Researcher: A proline sits among the lysines and arginines of this site, in an MH2 domain-containing protein from Oikopleura dioica. We begin with a 94-residue minibinder.

The target sequence is: MKRRKQRPENIIRHHVDWARVSFYQKKMKRGPDFIARSRSFTIDGMTGPRCTSTRMPLGIRTLGLRGCPDTDRLLETVGHGIVIENKENCVLLRNISPVSVYVKSCQIDSTPIRIPAAHEVDLFFYDEFSRSIAERNTLADLWQLREHCTLFISFGLCWGSSTVQVESVDGLPCWLKLDLQHCWRELNVAVEQAHSQAASLKNEDCDSGSLSDSTELKVF

The starting binder is: MKIDFSKYDLEESEDSESDEDKINVYLDAYNDEDDDYYIITIWAQKQDYESDLWDVFVNMKDLEGDPVASEDNIIHEDVDKETAKKIIEKILNN

Structure prediction before any mutation:
Amino acid sequence: MKRRKQRPENIIRHHVDWARVSFYQKKMKRGPDFIARSRSFTIDGMTGPRCTSTRMPLGIRTLGLRGCPDTDRLLETVGHGIVIENKENCVLLRNISPVSVYVKSCQIDSTPIRIPAAHEVDLFFYDEFSRSIAERNTLADLWQLREHCTLFISFGLCWGSSTVQVESVDGLPCWLKLDLQHCWRELNVAVEQAHSQAASLKNEDCDSGSLSDSTELKVF
Amino acid sequence: MKIDFSKYDLEESEDSESDEDKINVYLDAYNDEDDDYYIITIWAQKQDYESDLWDVFVNMKDLEGDPVASEDNIIHEDVDKETAKKIIEKILNN
Repeated sequence: MKRRKQRPENIIRHHVDWARVSFYQKKMKRGPDFIARSRSFTIDGMTGPRCTSTRMPLGIRTLGLRGCPDTDRLLETVGHGIVIENKENCVLLRNISPVSVYVKSCQIDSTPIRIPAAHEVDLFFYDEFSRSIAERNTLADLWQLREHCTLFISFGLCWGSSTVQVESVDGLPCWLKLDLQHCWRELNVAVEQAHSQAASLKNEDCDSGSLSDSTELKVF
Repeated sequence: MKIDFSKYDLEESEDSESDEDKINVYLDAYNDEDDDYYIITIWAQKQDYESDLWDVFVNMKDLEGDPVASEDNIIHEDVDKETAKKIIEKILNN
């Protein structure tokens, strides 16, 4: 006897997703977010809106990019692109394109790191992030960790170093934002616990005229 | 391959977003015939910063993230914003 599957309420935005990828041309977000549920996925420069792909969950050209010759030229060189994998303790990037890939991960380095063609790098470590949360006792300290939950990726073009002209990633003709949903959820839980604990202490000292510290985290 | 939206019980996600340059709609799609769930994404966007023309796209994936419909990422090209909105509204009200 077959059970009817229960209808998931928030399947697209639910906490089971481990990553969310957004594509930008300079400051303009293009196309929808890609929601990663599988252990690994590929981001390539070849798959277009009219191409059949059984293995490529995100082809940048499927986003319907028009009228940007700089982006088109870049994507022609990206080819097979990159593989991003959710391993047990880390997030891995494998560069299978013929160009260098630049990634900013605040956990690893304050500036973008270069990943040459045919190389792979661990971009983020879950256990180290959990330890960073456990070491912080205030909302302000916890809030600083939100920058660790988002990685920035560029093909062929660097930013944010003293030797390059582009200071901010949103000055690049195209770039990717990678949000690590598990890390965002863990951080949000820690922030809620810290806020609740602060509220309990404030209530015990009910004659205190304490300043309101309205720190609200937004989940991306 | 073309998506027949009338086959699905559709529910729009709160992650859907809209601004002056884009409309992104994320749909949970239930199919009574196979008792299974799918993810349909519809998006409309300006062709470039200076264009008044928009394009409308769709894709459909299973819960594993594998594509279900191939070669049907394009619903309509070269429409104005109001037409793009009407196309999406017609799909949502199906």

How do they meet?

Modeller: Binder Tyr26, Thr41 and Trp43 gather around that proline, target Pro32. Binder Tyr37 lies along target Lys5 to Pro8, while acidic side chains pair with target lysines and arginines. All structures and binding outcomes here are computed predictions, with no experimental measurement behind them.

Researcher: Every replacement is in the binder. What comes of changing aspartate 48 and aspartate 55 to glutamate?

Modeller: The variant scores far below the start, which remains the working design. Asp55, on a strand, forms a salt bridge with target Arg66, while loop residue Asp48 only grazes the target. Glutamate keeps the charge but reaches farther, so geometry may matter, though the variant has no reliable placement to inspect.

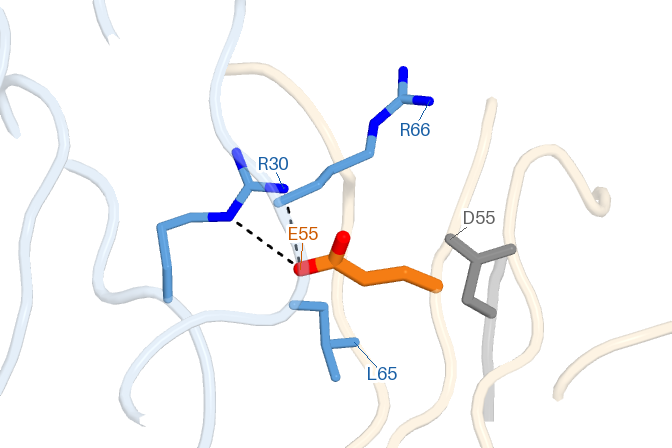
Aspartate 55 to glutamate near target Arg30, Leu65 and Arg66, with the old side chain gray, the new one orange and target residues blue. These views use one predicted model apiece and draw its polar contacts as dashes; only those that persist from model to model count as bonds in the text.

Researcher: And tryptophan 43 to glutamine, with tyrosine 49 to glycine?

Modeller: That ranks far worse and is dropped. Strand residue Trp43 rests against target Gly31, Pro32 and Leu63 and hydrogen-bonds to the Leu63 backbone; loop residue Tyr49 touches target Met28. Removing both rings plausibly costs too much packing, and no dependable complex emerges.

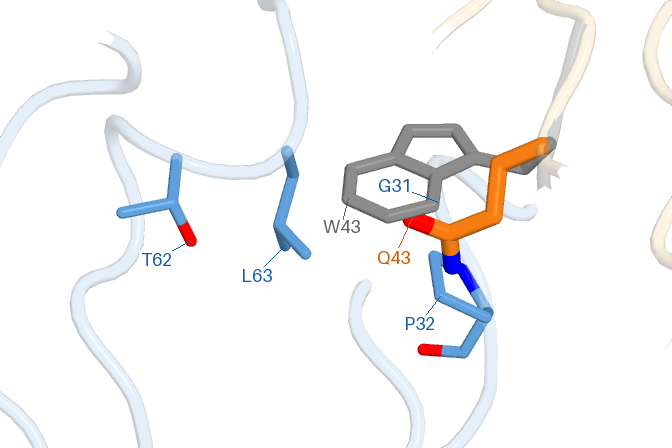
Tryptophan 43 to glutamine, overlaid on the earlier pose beside target Gly31, Pro32, Thr62 and Leu63.

Researcher: What about tyrosine 26 to tryptophan, aspartate 34 to glutamine and isoleucine 74 to tyrosine?

Modeller: They underperform badly in silico, leaving the placement uncertain, so the start stays. Of these positions, only Tyr26 has steady contacts, touching target Ile12 and Pro32 and hydrogen-bonding to the Asp33 backbone. A larger ring may not fit, although the loop replacements could also contribute.

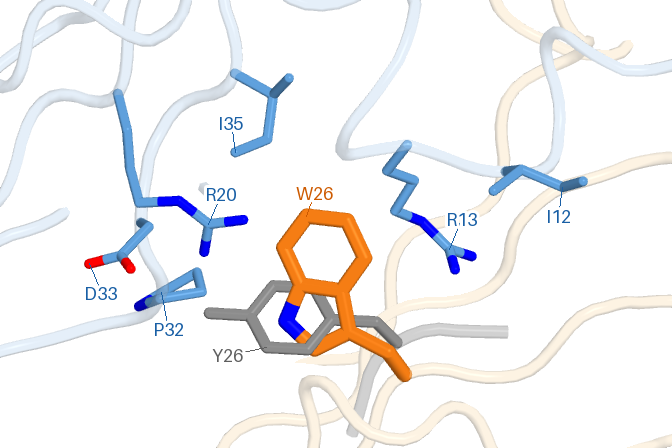
Tyrosine 26 to tryptophan among target Ile12, Arg20, Pro32, Asp33 and Ile35.

Researcher: How does methionine 1 to glycine fare with serine 16 to asparagine?

Modeller: The pair scores above the start and becomes the working design. Neither loop position contacts the target steadily, before or after. The salt bridge to target Arg20 passes from binder Asp15 to Glu14, which hardly explains the gain.

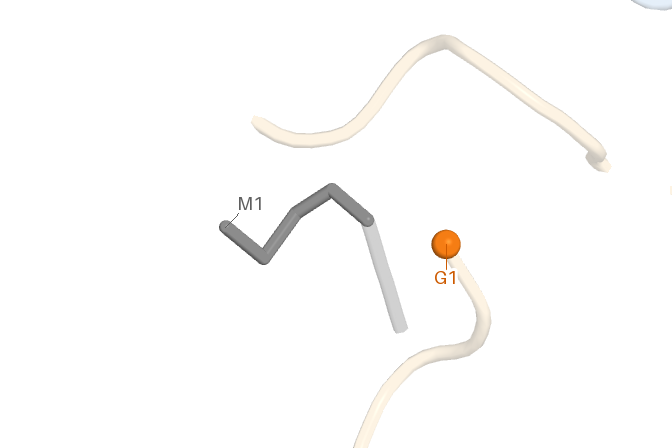
Methionine 1 to glycine, with no target residue near enough to draw.

Researcher: Suppose we change lysine 22 to leucine, aspartate 62 to asparagine and proline 67 to leucine?

Modeller: This step ranks better, and all three carry forward. On its strand, Leu22 keeps the contact with target Lys29 and adds Gly31, perhaps helped by no longer setting one positive charge beside another. Loop residue Leu67 reaches target Pro49, where the binder's proline only skimmed the surface nearby. Asn62 makes no lasting contact, and Asp15 regains target Arg20. The credit cannot be divided.

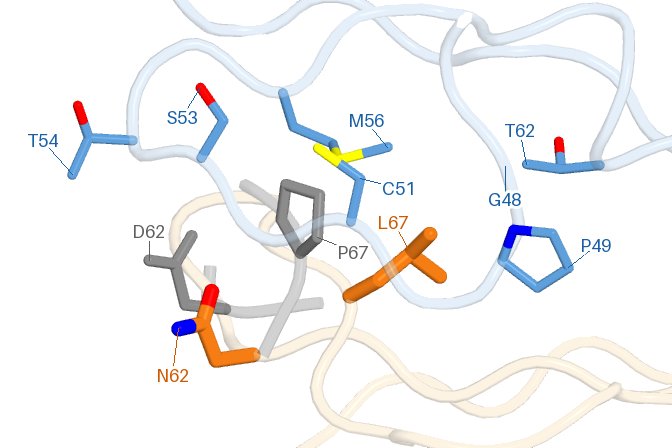
Proline 67 to leucine and aspartate 62 to asparagine near target Pro49, Cys51, Ser53 and Met56.

Researcher: What happens with aspartate 28 to arginine, phenylalanine 57 to asparagine and alanine 69 to aspartate?

Modeller: They score level with the working design and are not kept. Strand positions 28 and 57 largely let go of target Ile12 and Gly64, respectively, Asp69 loses a faint touch on target Pro49, and the binder shifts. Those contacts appear dispensable in this combination.

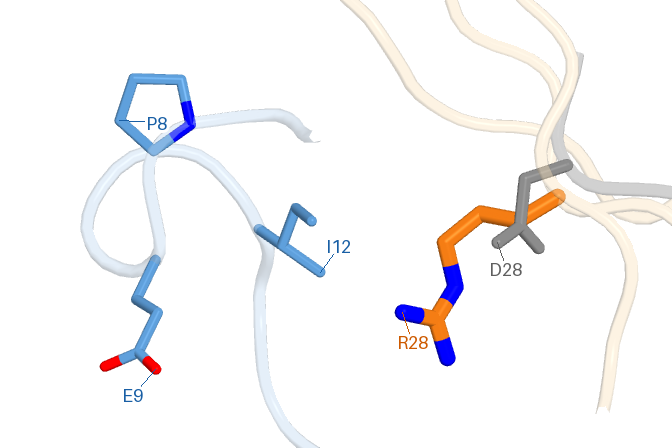
Aspartate 28 to arginine beside target Pro8, Glu9 and Ile12.

Researcher: And tyrosine 37 to valine, phenylalanine 57 to isoleucine and aspartate 78 to threonine?

Modeller: The result ranks far worse, so we keep the working design. These strand replacements remove the ring against target Arg7 and Pro8, the ring against Gly64 and a charge paired with Arg66. No convincing pose remains. Since Phe57 has already proved replaceable, suspicion leans toward the other two.

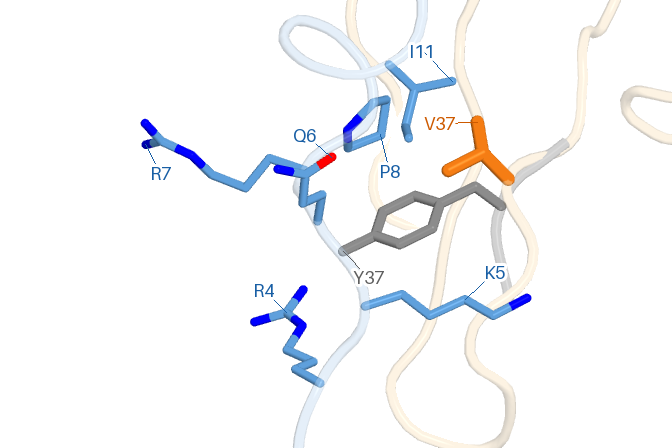
Tyrosine 37 to valine, overlaid on the earlier pose along target Arg4 to Pro8 and Ile11.

Researcher: What does leucine 22 to alanine do, alongside alanine 69 to glutamate?

Modeller: It scores below the working design and is discarded. Ala22 scarcely reaches target Lys29 and loses Gly31, and binder Asn24 loses its hydrogen bond to the Gly31 backbone. Position 69 has little contact to give up, so the shortened side chain at 22 is the likelier cause.

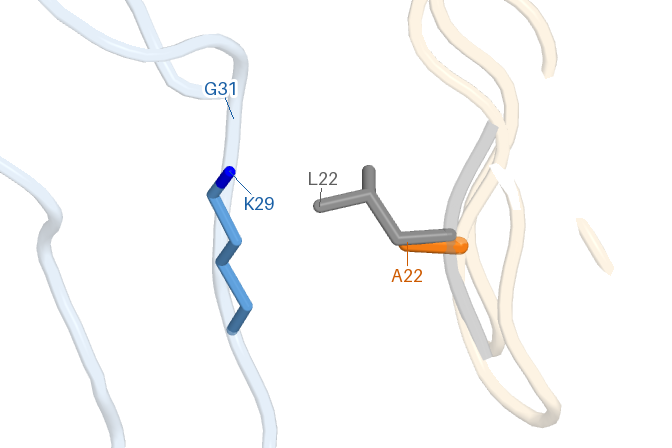
Leucine 22 to alanine beside target Lys29 and Gly31.

Researcher: How about glutamate 11 to arginine, aspartate 15 to serine and tyrosine 30 to phenylalanine?

Modeller: The ranking is essentially unchanged, and so is the working design. Arg11 puts a like charge near target Arg7, Ser15 gives up the salt bridge to Arg20, and Phe30 leaves Arg4. However, binder Glu14 picks up target Arg20, Ile35 and Arg37, which may compensate.

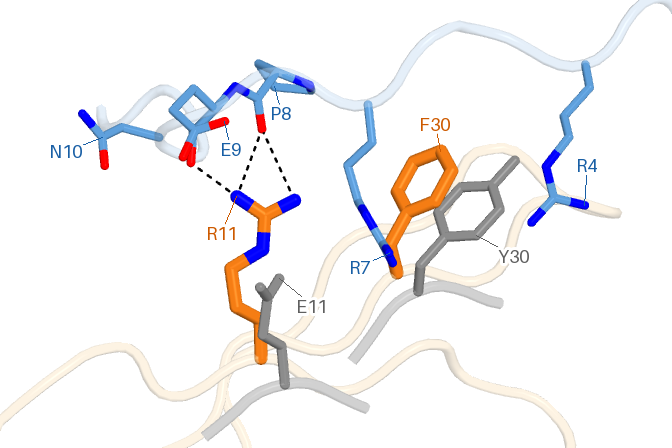
Glutamate 11 to arginine and tyrosine 30 to phenylalanine near target Arg4 and Arg7 to Asn10.

Researcher: Take aspartate 55 to alanine, leucine 67 to methionine and glutamate 77 to glutamine. What follows?

Modeller: They perform about equally in silico and are set aside. Ala55 loses the salt bridge to target Arg66, but binder Gln77 and Gln47 now hydrogen-bond to that arginine. Met67 still covers target Pro49. Neutral polar partners can apparently stand in, so losing the Asp55 bridge is unlikely by itself to explain the earlier failure with glutamate.

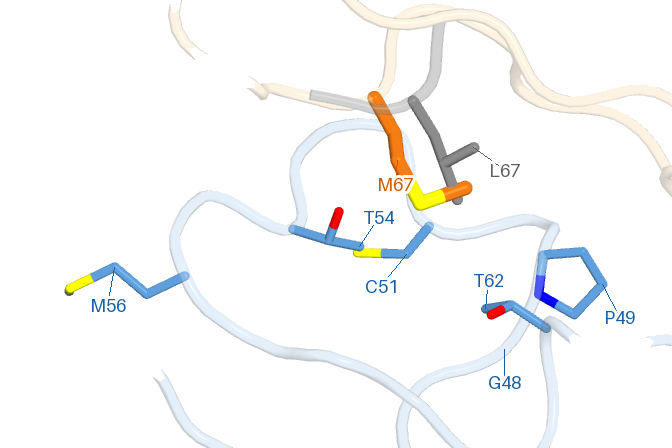
Leucine 67 to methionine near target Pro49, Cys51, Met56 and Thr62.

Researcher: And leucine 22 to tryptophan with alanine 69 to glycine?

Modeller: That ties, roughly, so Leu22 and Ala69 stay. Trp22 lies against target Met28 and Lys29 instead of Lys29 and Gly31, while Gly69 makes no steady contact. There seems to be room for a large nonpolar group at 22, without evident benefit over leucine.

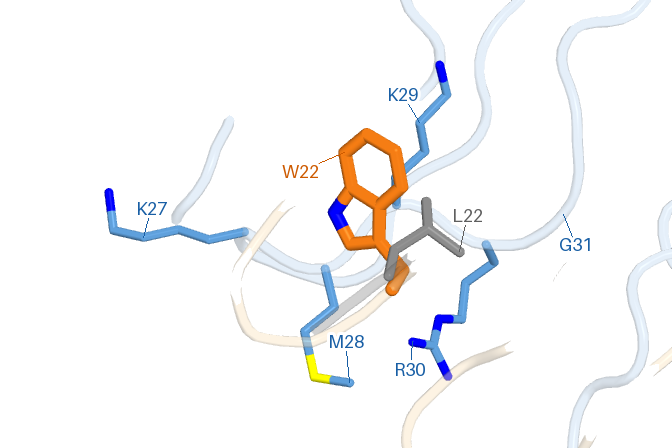
Leucine 22 to tryptophan beside target Lys27 to Gly31.

Researcher: What of aspartate 9 to tyrosine, tyrosine 26 to leucine and tryptophan 43 to serine?

Modeller: This variant falls far below the working design and is rejected. Tyr9 gains contact with target Arg7, but Leu26 loses Pro32 and the Asp33 backbone bond, and Ser43 keeps only a trace of contact with Pro32. The binder moves, and its Tyr37 leaves target Arg7 and Pro8. The rings around Pro32 probably help hold the whole interface in register.

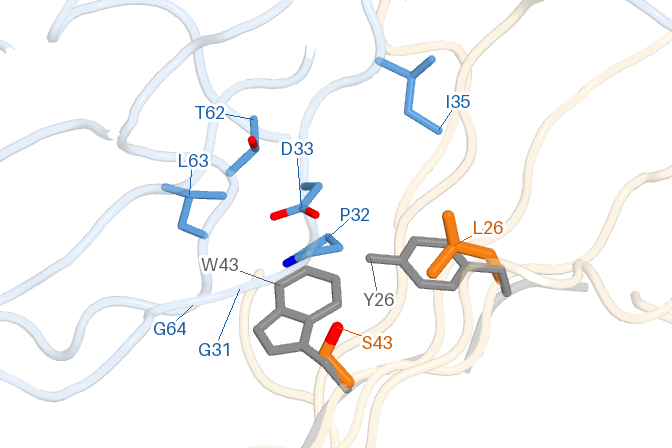
Tryptophan 43 to serine and tyrosine 26 to leucine around target Gly31, Pro32, Asp33 and Leu63.

Researcher: How do tyrosine 26 to arginine, tyrosine 37 to aspartate and phenylalanine 57 to isoleucine compare?

Modeller: They rank far worse, and none is retained. Arg26 gives up target Pro32 and Asp33, Asp37 keeps Pro8 but loses Arg7, and Ile57 still touches Gly64. Binder Asn24 and Trp43 also lose their hydrogen bonds to the target backbone. The missing tyrosines look more responsible, since charged side chains offer no comparable flat surface.

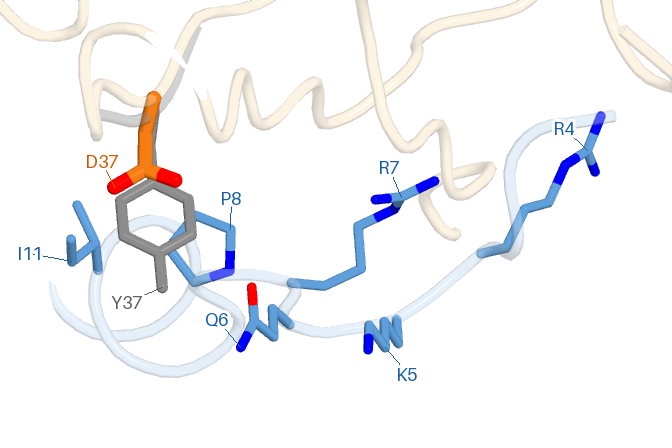
Tyrosine 37 to aspartate along target Arg4 to Pro8 and Ile11.

Researcher: And leucine 22 to lysine, aspartate 66 to glutamate and leucine 67 to valine?

Modeller: The combination underperforms the working design in silico and is not adopted. Lys22 touches target Lys29 but loses Gly31, and brings like charges together again. The shorter Val67 leaves target Pro49, while Glu66 remains peripheral. Either lost leucine could account for the drop.

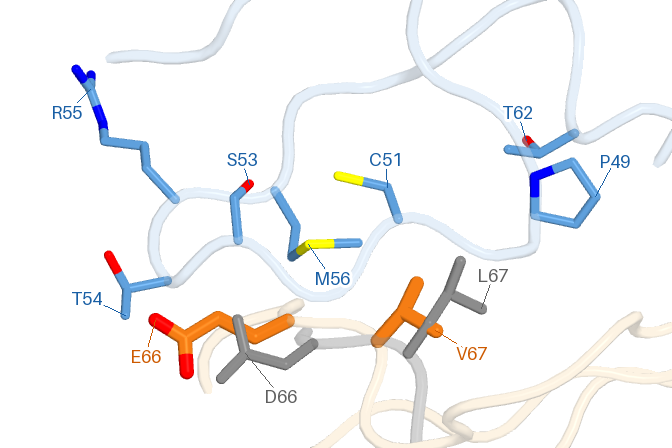
Leucine 67 to valine and aspartate 66 to glutamate near target Pro49, Ser53, Thr54 and Met56.

Researcher: What if tyrosine 49 and leucine 67 both go to glutamate?

Modeller: The variant ranks about the same, so the working design stands. Tyr49 here hydrogen-bonds to the backbone of target Gln25 and Lys27 and touches Lys26 and Met28; Glu49 retains only Met28. Glu67 hardly meets target Pro49. Either these loop contacts matter little, or added negative charge near a basic surface offsets their loss.

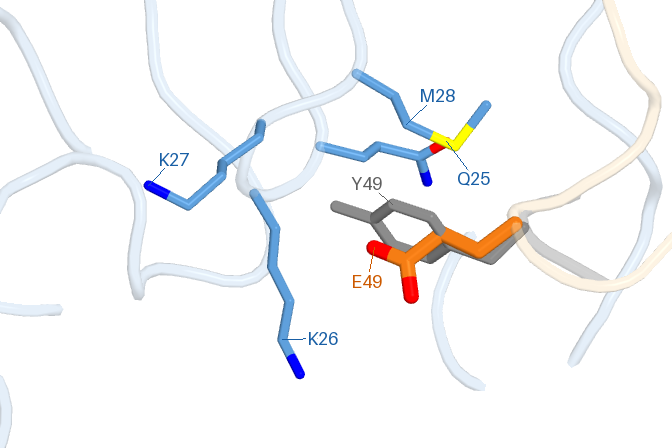
Tyrosine 49 to glutamate beside target Gln25, Lys26, Lys27 and Met28.

Researcher: And asparagine 24 to valine, threonine 41 to histidine and tyrosine 49 to glutamate?

Modeller: That scores above the working design and takes its place. Val24 gives up the hydrogen bond to target Gly31 but stays against Pro32, as does His41, and binder Tyr26 gains packing against target Asp33. Glu49 again keeps only Met28, and binder Leu22 slips off Gly31. A strand-favoring valine and a histidine ring may suit the proline better, though no replacement is isolated.

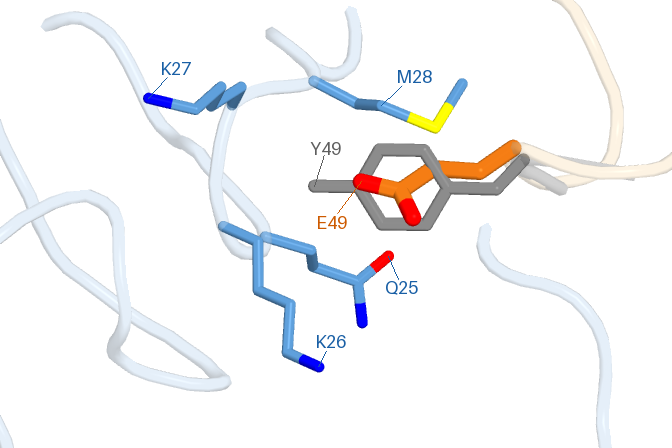
Tyrosine 49 to glutamate, with target Gln25 to Met28 drawn.

Researcher: Which design comes out best overall?

Modeller: That one, which ranks far better than the start and has a confidently predicted interface. It carries Gly1, Asn16, Leu22, Val24, His41, Glu49, Asn62 and Leu67.

Its sequence is: GKIDFSKYDLEESEDNESDEDLIVVYLDAYNDEDDDYYIIHIWAQKQDEESDLWDVFVNMKNLEGDLVASEDNIIHEDVDKETAKKIIEKILNN

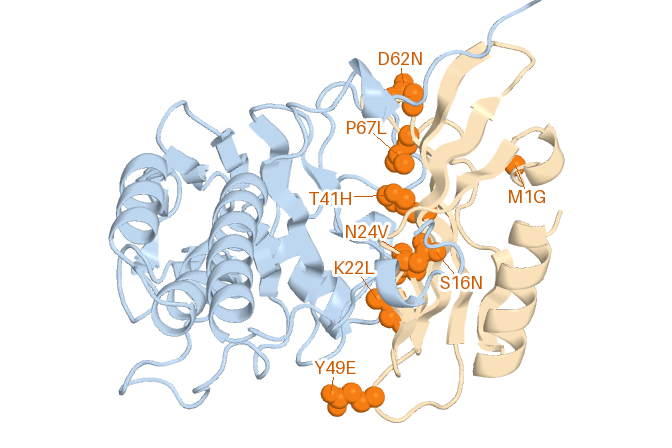
The final complex, with the target pale blue, the binder pale orange and side chains that differ from the start as orange spheres.

Researcher: So what does this target want from a binder?

Modeller: The predictions favor a strand surface enclosing target Pro32, with binder Tyr26 and Trp43 supplying both rings and hydrogen bonds to the target backbone, and Val24 and His41 alongside. They also favor Tyr37 along target Lys5 to Pro8, and a sizeable nonpolar residue at binder position 22 against target Lys29. Acidic or neutral polar partners suit target Arg66, while binder loop positions 49 and 67 appear more forgiving.

The main thing to avoid is replacing Tyr26, Tyr37 or Trp43: every variant that does so ranks far worse, though always with other replacements present. The predictions also argue against alanine or lysine at 22, and against lengthening aspartates 48 and 55 together.